# Tuning a minibinder against a DUF721 domain-containing protein

The target is a DUF721 domain-containing protein.

Target sequence: MPIAKALAQHEGLARLGALLQASNRRMAVVQPALPGALVRFVKPGPVDEEGWTLLAANAAVAAKLRHLQPRLEDMLMEAGLVPSKVRVKVQSQGG

Starting binder: QSARERRRKRLIRLLEIDLRAAEEARRRVKAAEEYDEDEVARLEAMIDFHWTRLERLEPALLQ

The two are predicted to dock like this:
Amino acid sequence: MPIAKALAQHEGLARLGALLQASNRRMAVVQPALPGALVRFVKPGPVDEEGWTLLAANAAVAAKLRHLQPRLEDMLMEAGLVPSKVRVKVQSQGG
Amino acid sequence: QSARERRRKRLIRLLEIDLRAAEEARRRVKAAEEYDEDEVARLEAMIDFHWTRLERLEPALLQ
């Protein structure tokens, strides 16, 4: 593998790791507010300049997350994790 | 116009880098004999997120 290609791939993967870690930090902050039965159906999703996405296993879980959304956003804001906006998206469970 | 176009092109390039990194990471995870399905699903969500943003910025990528 050419060294220039290997270095570019390393930088891209390092950036991916940072984005995943930013999402993990947000999940750790909000997880205590999630009912225990709900936690296994919720995954941390992408972070961007406008907010952070929570991935719900199905529409019922998503509806419950949307009900909690203001509290989760307050928790992120109090933890200094800005922007604190939370988005909810249903993620397909596969084929 | 010129400054907006440079900013748009820079964002597209950054999104493409992130997309390629997520696709490579997904390929690496799936290469394991028993791979972590939760990690794959997480990477697929990132790939979908980045494609959605790219589609908005440069619709020609869908062709």
């Amino acid at each position: 593998m050419p060294i220039a290609k290997a270095l570019a791939q390393h930088e891209g993967l390092a950036r991916l790791g940072a984005l995943l870690q930013a999402s993990n930090r947000r999940m750790a902050v909000v997880q205590p507010a999630l009912p225990g039965a709900l936690v296994r159906f919720v995954k941390p999703g992408p972070v961007d300049e406008e907010g952070w996405t929570l991935l719900a296993a199905n529409a019922a879980v998503a509806a419950k997350l949307r009900h909690l959304q203001p509290r989760l956003e307050d928790m992120l804001m109090e933890a200094g994790l800005v922007p604190s906006k939370v988005r909810v998206k249903v993620q397909s469970q596969g084929g | 116009q010129s400054a907006r176009e440079r900013r748009r092109k820079r964002l597209i390039r950054l999104l493409e880098i992130d997309l390629r990194a997520a696709e490579e990471a997904r390929r690496r995870v799936k290469a394991a004999e028993e791979y972590d399905e939760d990690e794959v699903a997480r990477l697929e969500a990132m790939i979908d997120f980045h494609w959605t943003r790219l589609e908005r910025l440069e619709p020609a990528l869908l062709q």

All structures and outcomes here are model predictions, and none has been tested in the lab.

## 1. A21F

Under A21F, predicted binding to the target is impaired. A21, on the binder's first helix, rests against G12 and L13 of a target helix. With phenylalanine there, the model cannot place the binder reliably. Glycine lets neighboring helices approach closely, so a bulky ring probably lacks room where a methyl group fits.

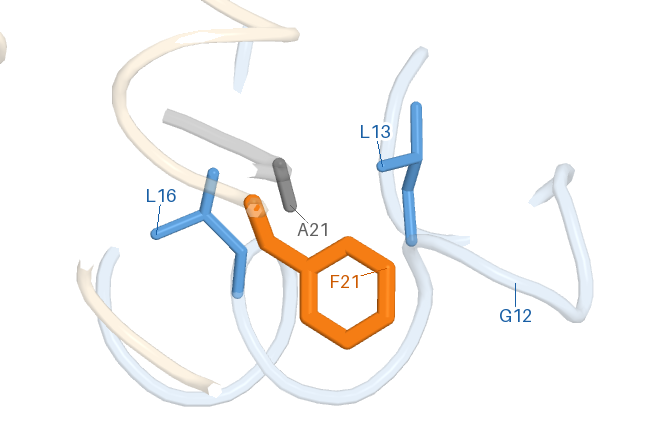
A21F near target G12, L13 and L16, with the old side chain in gray, the new one in orange and target residues in blue. The close-ups each come from a single predicted structure, whose polar contacts are dashed; the description keeps to bonds found in a majority of the models.

## 2. F49N

With F49N, modeled binding weakens sharply. F49, on the binder's second helix, lies against target P46 and D48, and the variant has no convincing docked arrangement. Aromatic rings pair well with proline, so a small polar amide may give up packing that the starting design depends on.

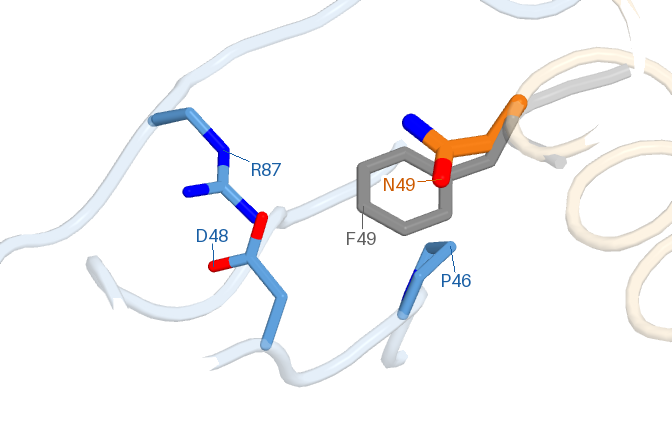
F49N laid onto the earlier design's pose, with target P46, D48 and R87.

## 3. E24M, A25G and F49I

Here's the deal with the variant combining E24M, A25G and F49I: it is predicted to bind worse. On the binder's first helix, E24 only grazes target L13, and A25 grazes target L13 and L16, while F49 on the second helix covers target P46 and D48. The variant's placement is uncertain. Glycine could loosen the helix, and isoleucine lacks phenylalanine's flat face, but the effects cannot be separated.

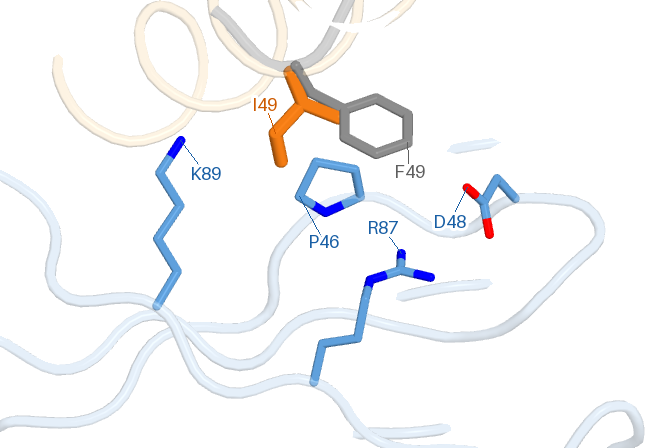
F49I laid onto the earlier design's pose, with target P46, D48, R87 and K89.

## 4. A21K

In the A21K variant, the computed interaction with the target is weakened. Alanine's fit against target G12 and L13 gives way to a complex the model is unsure of. Lysine and phenylalanine differ chemically but both far outsize alanine, which suggests that space is the constraint.

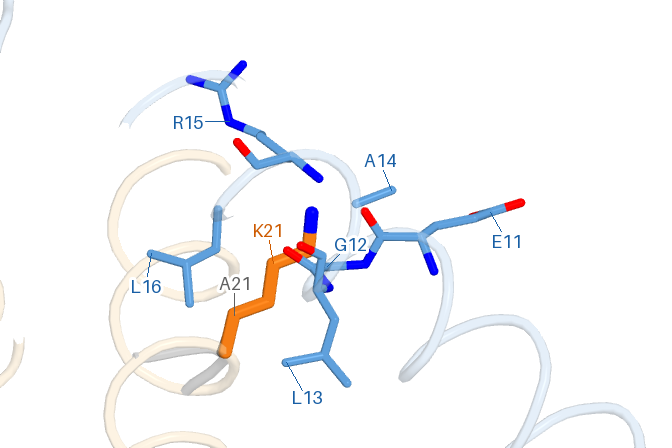
A21K laid onto the earlier design's pose, with target residues including G12, L13, R15 and L16.

## 5. F49D

Modeling suggests that, with F49D, the binder loses much of its affinity. The ring that meets target P46 and D48 is removed, and no dependable binding geometry emerges. Aspartate offers little packing surface, and its negative charge may also repel target D48. The starting design is still the running best.

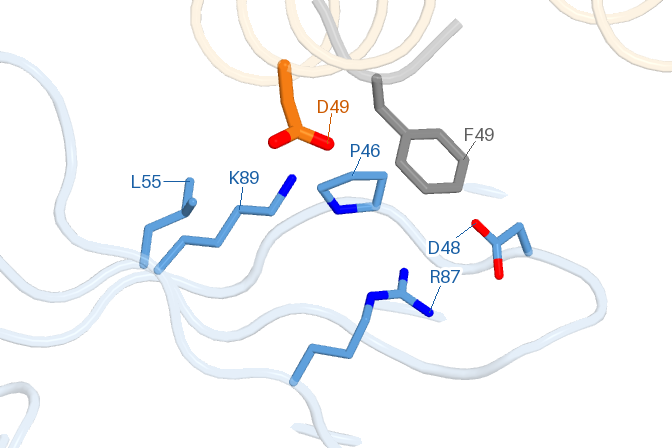
F49D with target P46, D48, L55, R87 and K89.

## 6. A41I

Under A41I, predicted binding is greatly improved. A41, on the binder's second helix, makes a backbone hydrogen bond to target Q91. Isoleucine instead presses against target K43 and Q91, plausibly filling space along the carbon-rich stems of these polar side chains.

Nearby, binder D38 gains packing with target K43, and binder L43 reaches target L16. Binder R42 adds a hydrogen bond to the target's P44 backbone, though it stops packing against target L20. A41I is carried forward.

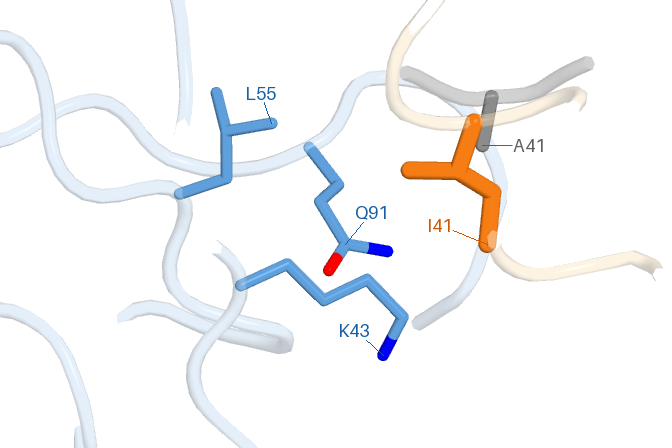
A41I with target K43, L55 and Q91.

## 7. R42E

With R42E, expected binding falls steeply. From the binder's second helix, R42 hydrogen-bonds to target N24 and the backbone of target L20 and P44, and also leans on that proline. The glutamate variant cannot be docked with confidence. Glutamate is shorter and cannot donate hydrogen bonds to backbone carbonyls, so it probably fails to sustain this network.

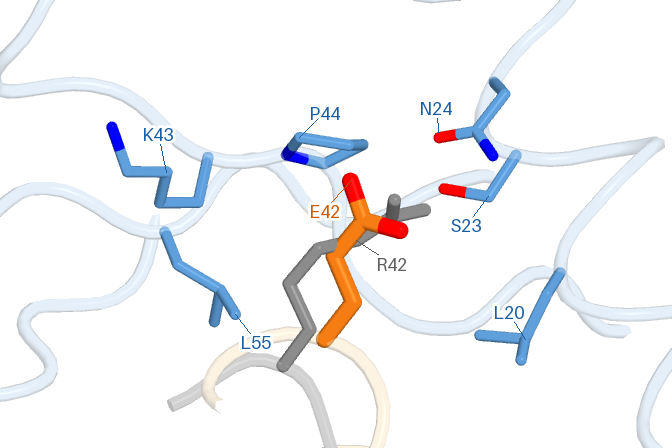
R42E with target residues including L20, S23, N24 and P44.

## 8. E24F

Here's the deal with E24F: the variant is predicted to bind better. In the running best, E24 on the first helix only brushes target Q9. Phenylalanine settles against target Q9 and L13, and binder A45 gains contact with target P46. The ring likely helps by covering a greasy leucine surface that suits glutamate poorly. E24F joins A41I in the running best.

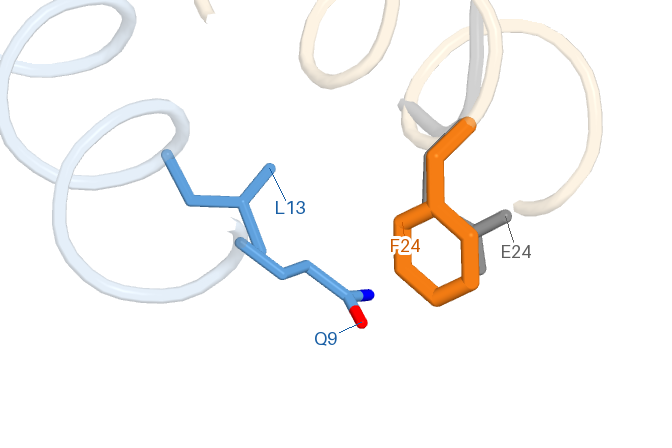
E24F with target Q9 and L13.

## 9. R42Q

In the R42Q variant, the modeled interaction is much weaker. Glutamine sits against target L20 and P44 and hydrogen-bonds to target S23 and N24, while binder L43 picks up target L20. What is missing is arginine's bonding to the target backbone at L20 and P44. Together with R42E, this suggests that arginine's reach and its charged, hydrogen-donating tip are hard to replace.

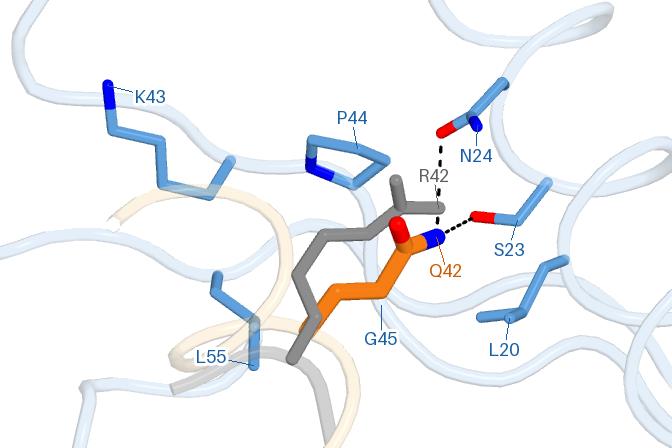
R42Q with target residues including L20, S23, N24 and P44.

## 10. F49N

Modeling suggests that adding F49N to the running best, now carrying A41I and E24F, costs a great deal of affinity. Asparagine still touches target P46 and replaces packing against target D48 with a hydrogen bond. However, the binder shifts on the target, and its R42 loses the bond to the target's L20 backbone. In this setting, the new hydrogen bond apparently does not offset those disruptions.

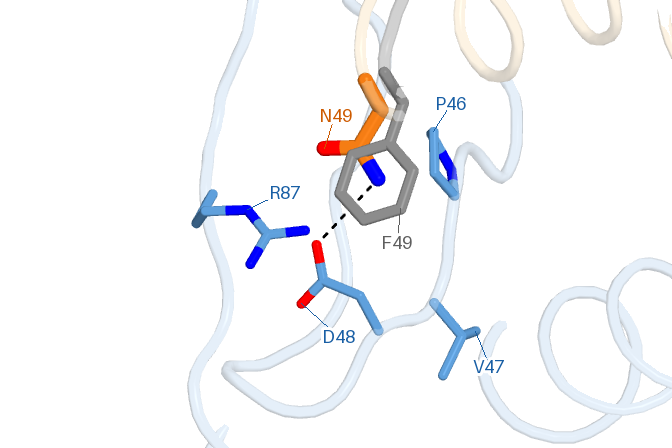
F49N with target P46, V47, D48 and R87.

## 11. A31E

Under A31E, predicted binding is essentially preserved. This position on the binder's first helix makes no lasting contact with the target as either alanine or glutamate, which likely explains why the added charge matters so little. The mutation is not kept.

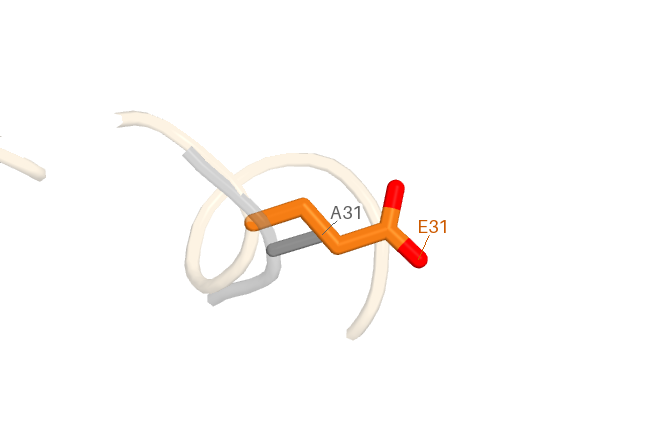
A31E, with no target residue close enough to be drawn.

## 12. M46G

With M46G, computed binding weakens severely. M46, on the binder's second helix, nestles among target L16, L19 and P46, bridging a helix and a strand. Without it, the model finds no trustworthy placement. Glycine probably leaves a hole in this hydrophobic patch and may also destabilize the binder's helix.

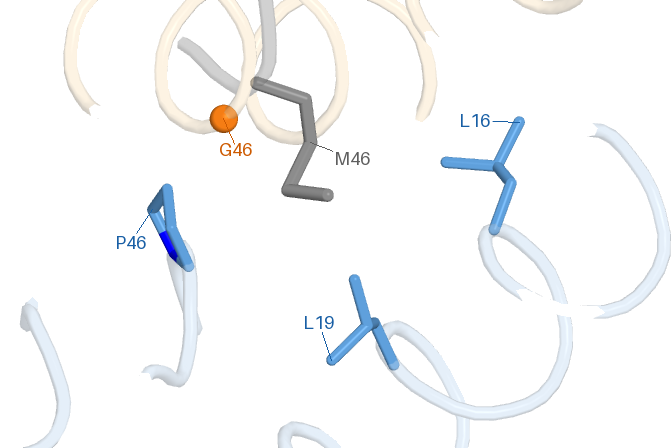
M46G laid onto the earlier design's pose, with target L16, L19 and P46.

## 13. A22I

Here's how A22I fares: it is expected to bind far worse. A22, on the binder's first helix, just skims target L16. Isoleucine makes fuller contact there, and binder M46 gains target L20. But binder R42 loses its bond to the target's L20 backbone, and binder A45 parts from target P46. The extra bulk may nudge the second helix away from more valuable interactions.

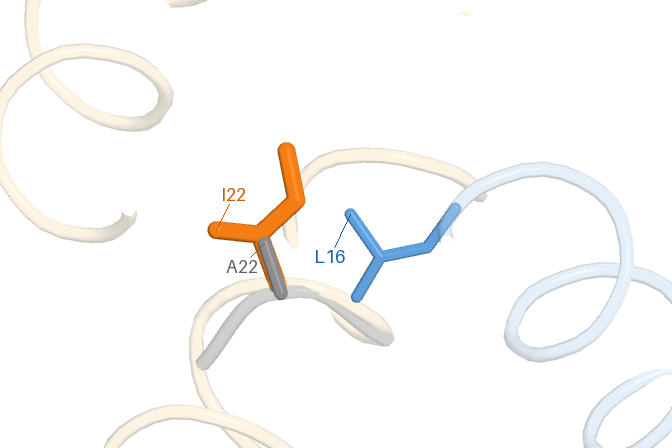
A22I with target L16.

## 14. L43M

In the L43M variant, the predicted interaction is greatly weakened. L43, on the binder's second helix, touches target L16, whereas methionine goes to target L20. Binder A21 trades target G12 for L16, and binder V29 reaches target I3. Meanwhile, binder I41 loses target K43 and binder A45 loses target P46. Both side chains are hydrophobic, so leucine's branched shape may be what keeps the surfaces aligned.

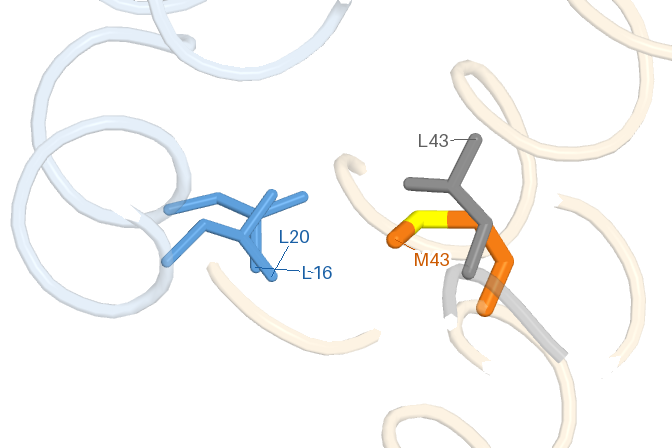
L43M with target L16 and L20.

## 15. L11K, F49N and L62A

Modeling suggests that, with L11K, F49N and L62A together, the binder gains affinity. Binder positions 11, in the first helix, and 62, in a terminal loop, have no persistent target contact before or after. N49 again touches target P46 and swaps packing against target D48 for a hydrogen bond. This time, binder M46 adds target L20, binder R53 lies against target D48, and binder R56 forms a salt bridge with target E50.

F49N alone fares far worse on the same running best, so one or both of its companions seem to change the result, though their contacts do not explain how. All three mutations are carried forward.

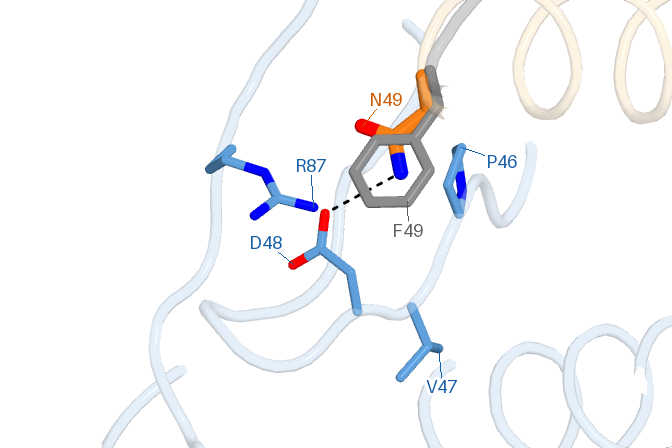
F49N with target P46, V47, D48 and R87.

## 16. H50F

Under H50F, modeled binding stays about the same. H50, on the binder's second helix, has no consistent partner on the target. Phenylalanine reaches target L19, but binder D18 loses its packing against target R15. The gain and loss may cancel, and the running best keeps histidine.

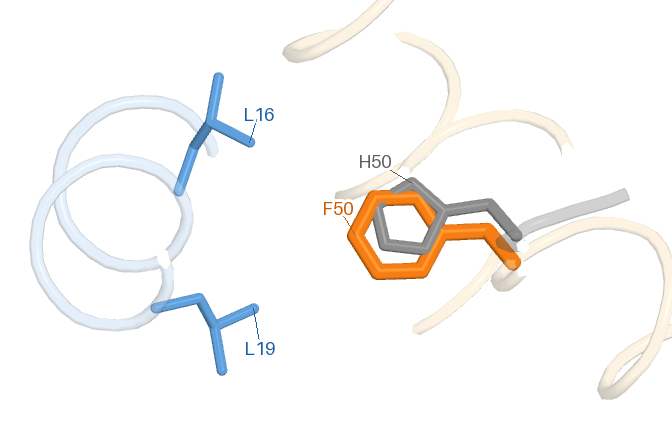
H50F with target L16 and L19.

## 17. D38G

With D38G, predicted binding holds roughly steady. D38, on the binder's second helix, rests against target K43 and forms a salt bridge with it, while glycine hardly reaches that lysine. The ion pair may be worth little because water competes for both charges. The mutation is not adopted.

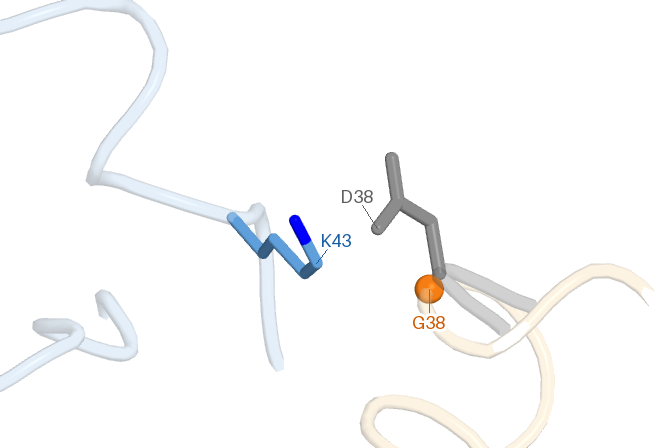
D38G with target K43.

## The overall best design

The best design is variant 15, which carries L11K, E24F, A41I, F49N and L62A. It is predicted to bind far better than the starting design, and its interface is modeled with confidence.

Final binder: QSARERRRKRKIRLLEIDLRAAEFARRRVKAAEEYDEDEVIRLEAMIDNHWTRLERLEPALAQ

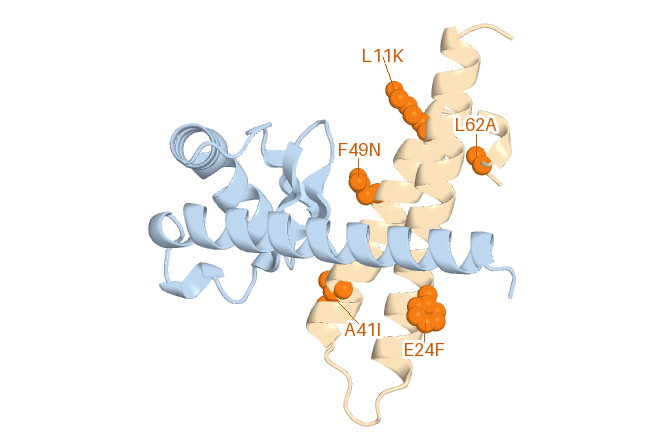
The final complex, with the target in pale blue, the binder in pale orange and side chains that differ from the start as orange spheres.

## What this target wants from a binder

The predictions favor an interface built largely on the binder's second helix. They favor arginine at binder position 42, bonding to target N24 and the L20 and P44 backbone, and methionine at 46, covering target L16, L19, L20 and P46. Isoleucine at 41, finally seated against target K43 and Q93, brings a large predicted gain, and leucine at 43 suits target L16.

On the first helix, they favor a ring at 24 against target L13, with small alanines at 21 and 22. Binder position 49, facing target P46 and D48, depends on context: phenylalanine beats asparagine and aspartate as single swaps, yet asparagine works alongside L11K and L62A.

Salt bridges link binder D18, D38, D48, R53 and R56 to target R15, K43, K89, E49 and E50, respectively. Of these binder residues, only D38 is mutated here, and it appears dispensable.

The predictions argue against adding bulk at binder positions 21 or 22, replacing R42 with glutamate or glutamine, stripping M46 to glycine, or exchanging L43 for methionine. A new contact can be a poor trade when it disturbs the second helix's existing fit.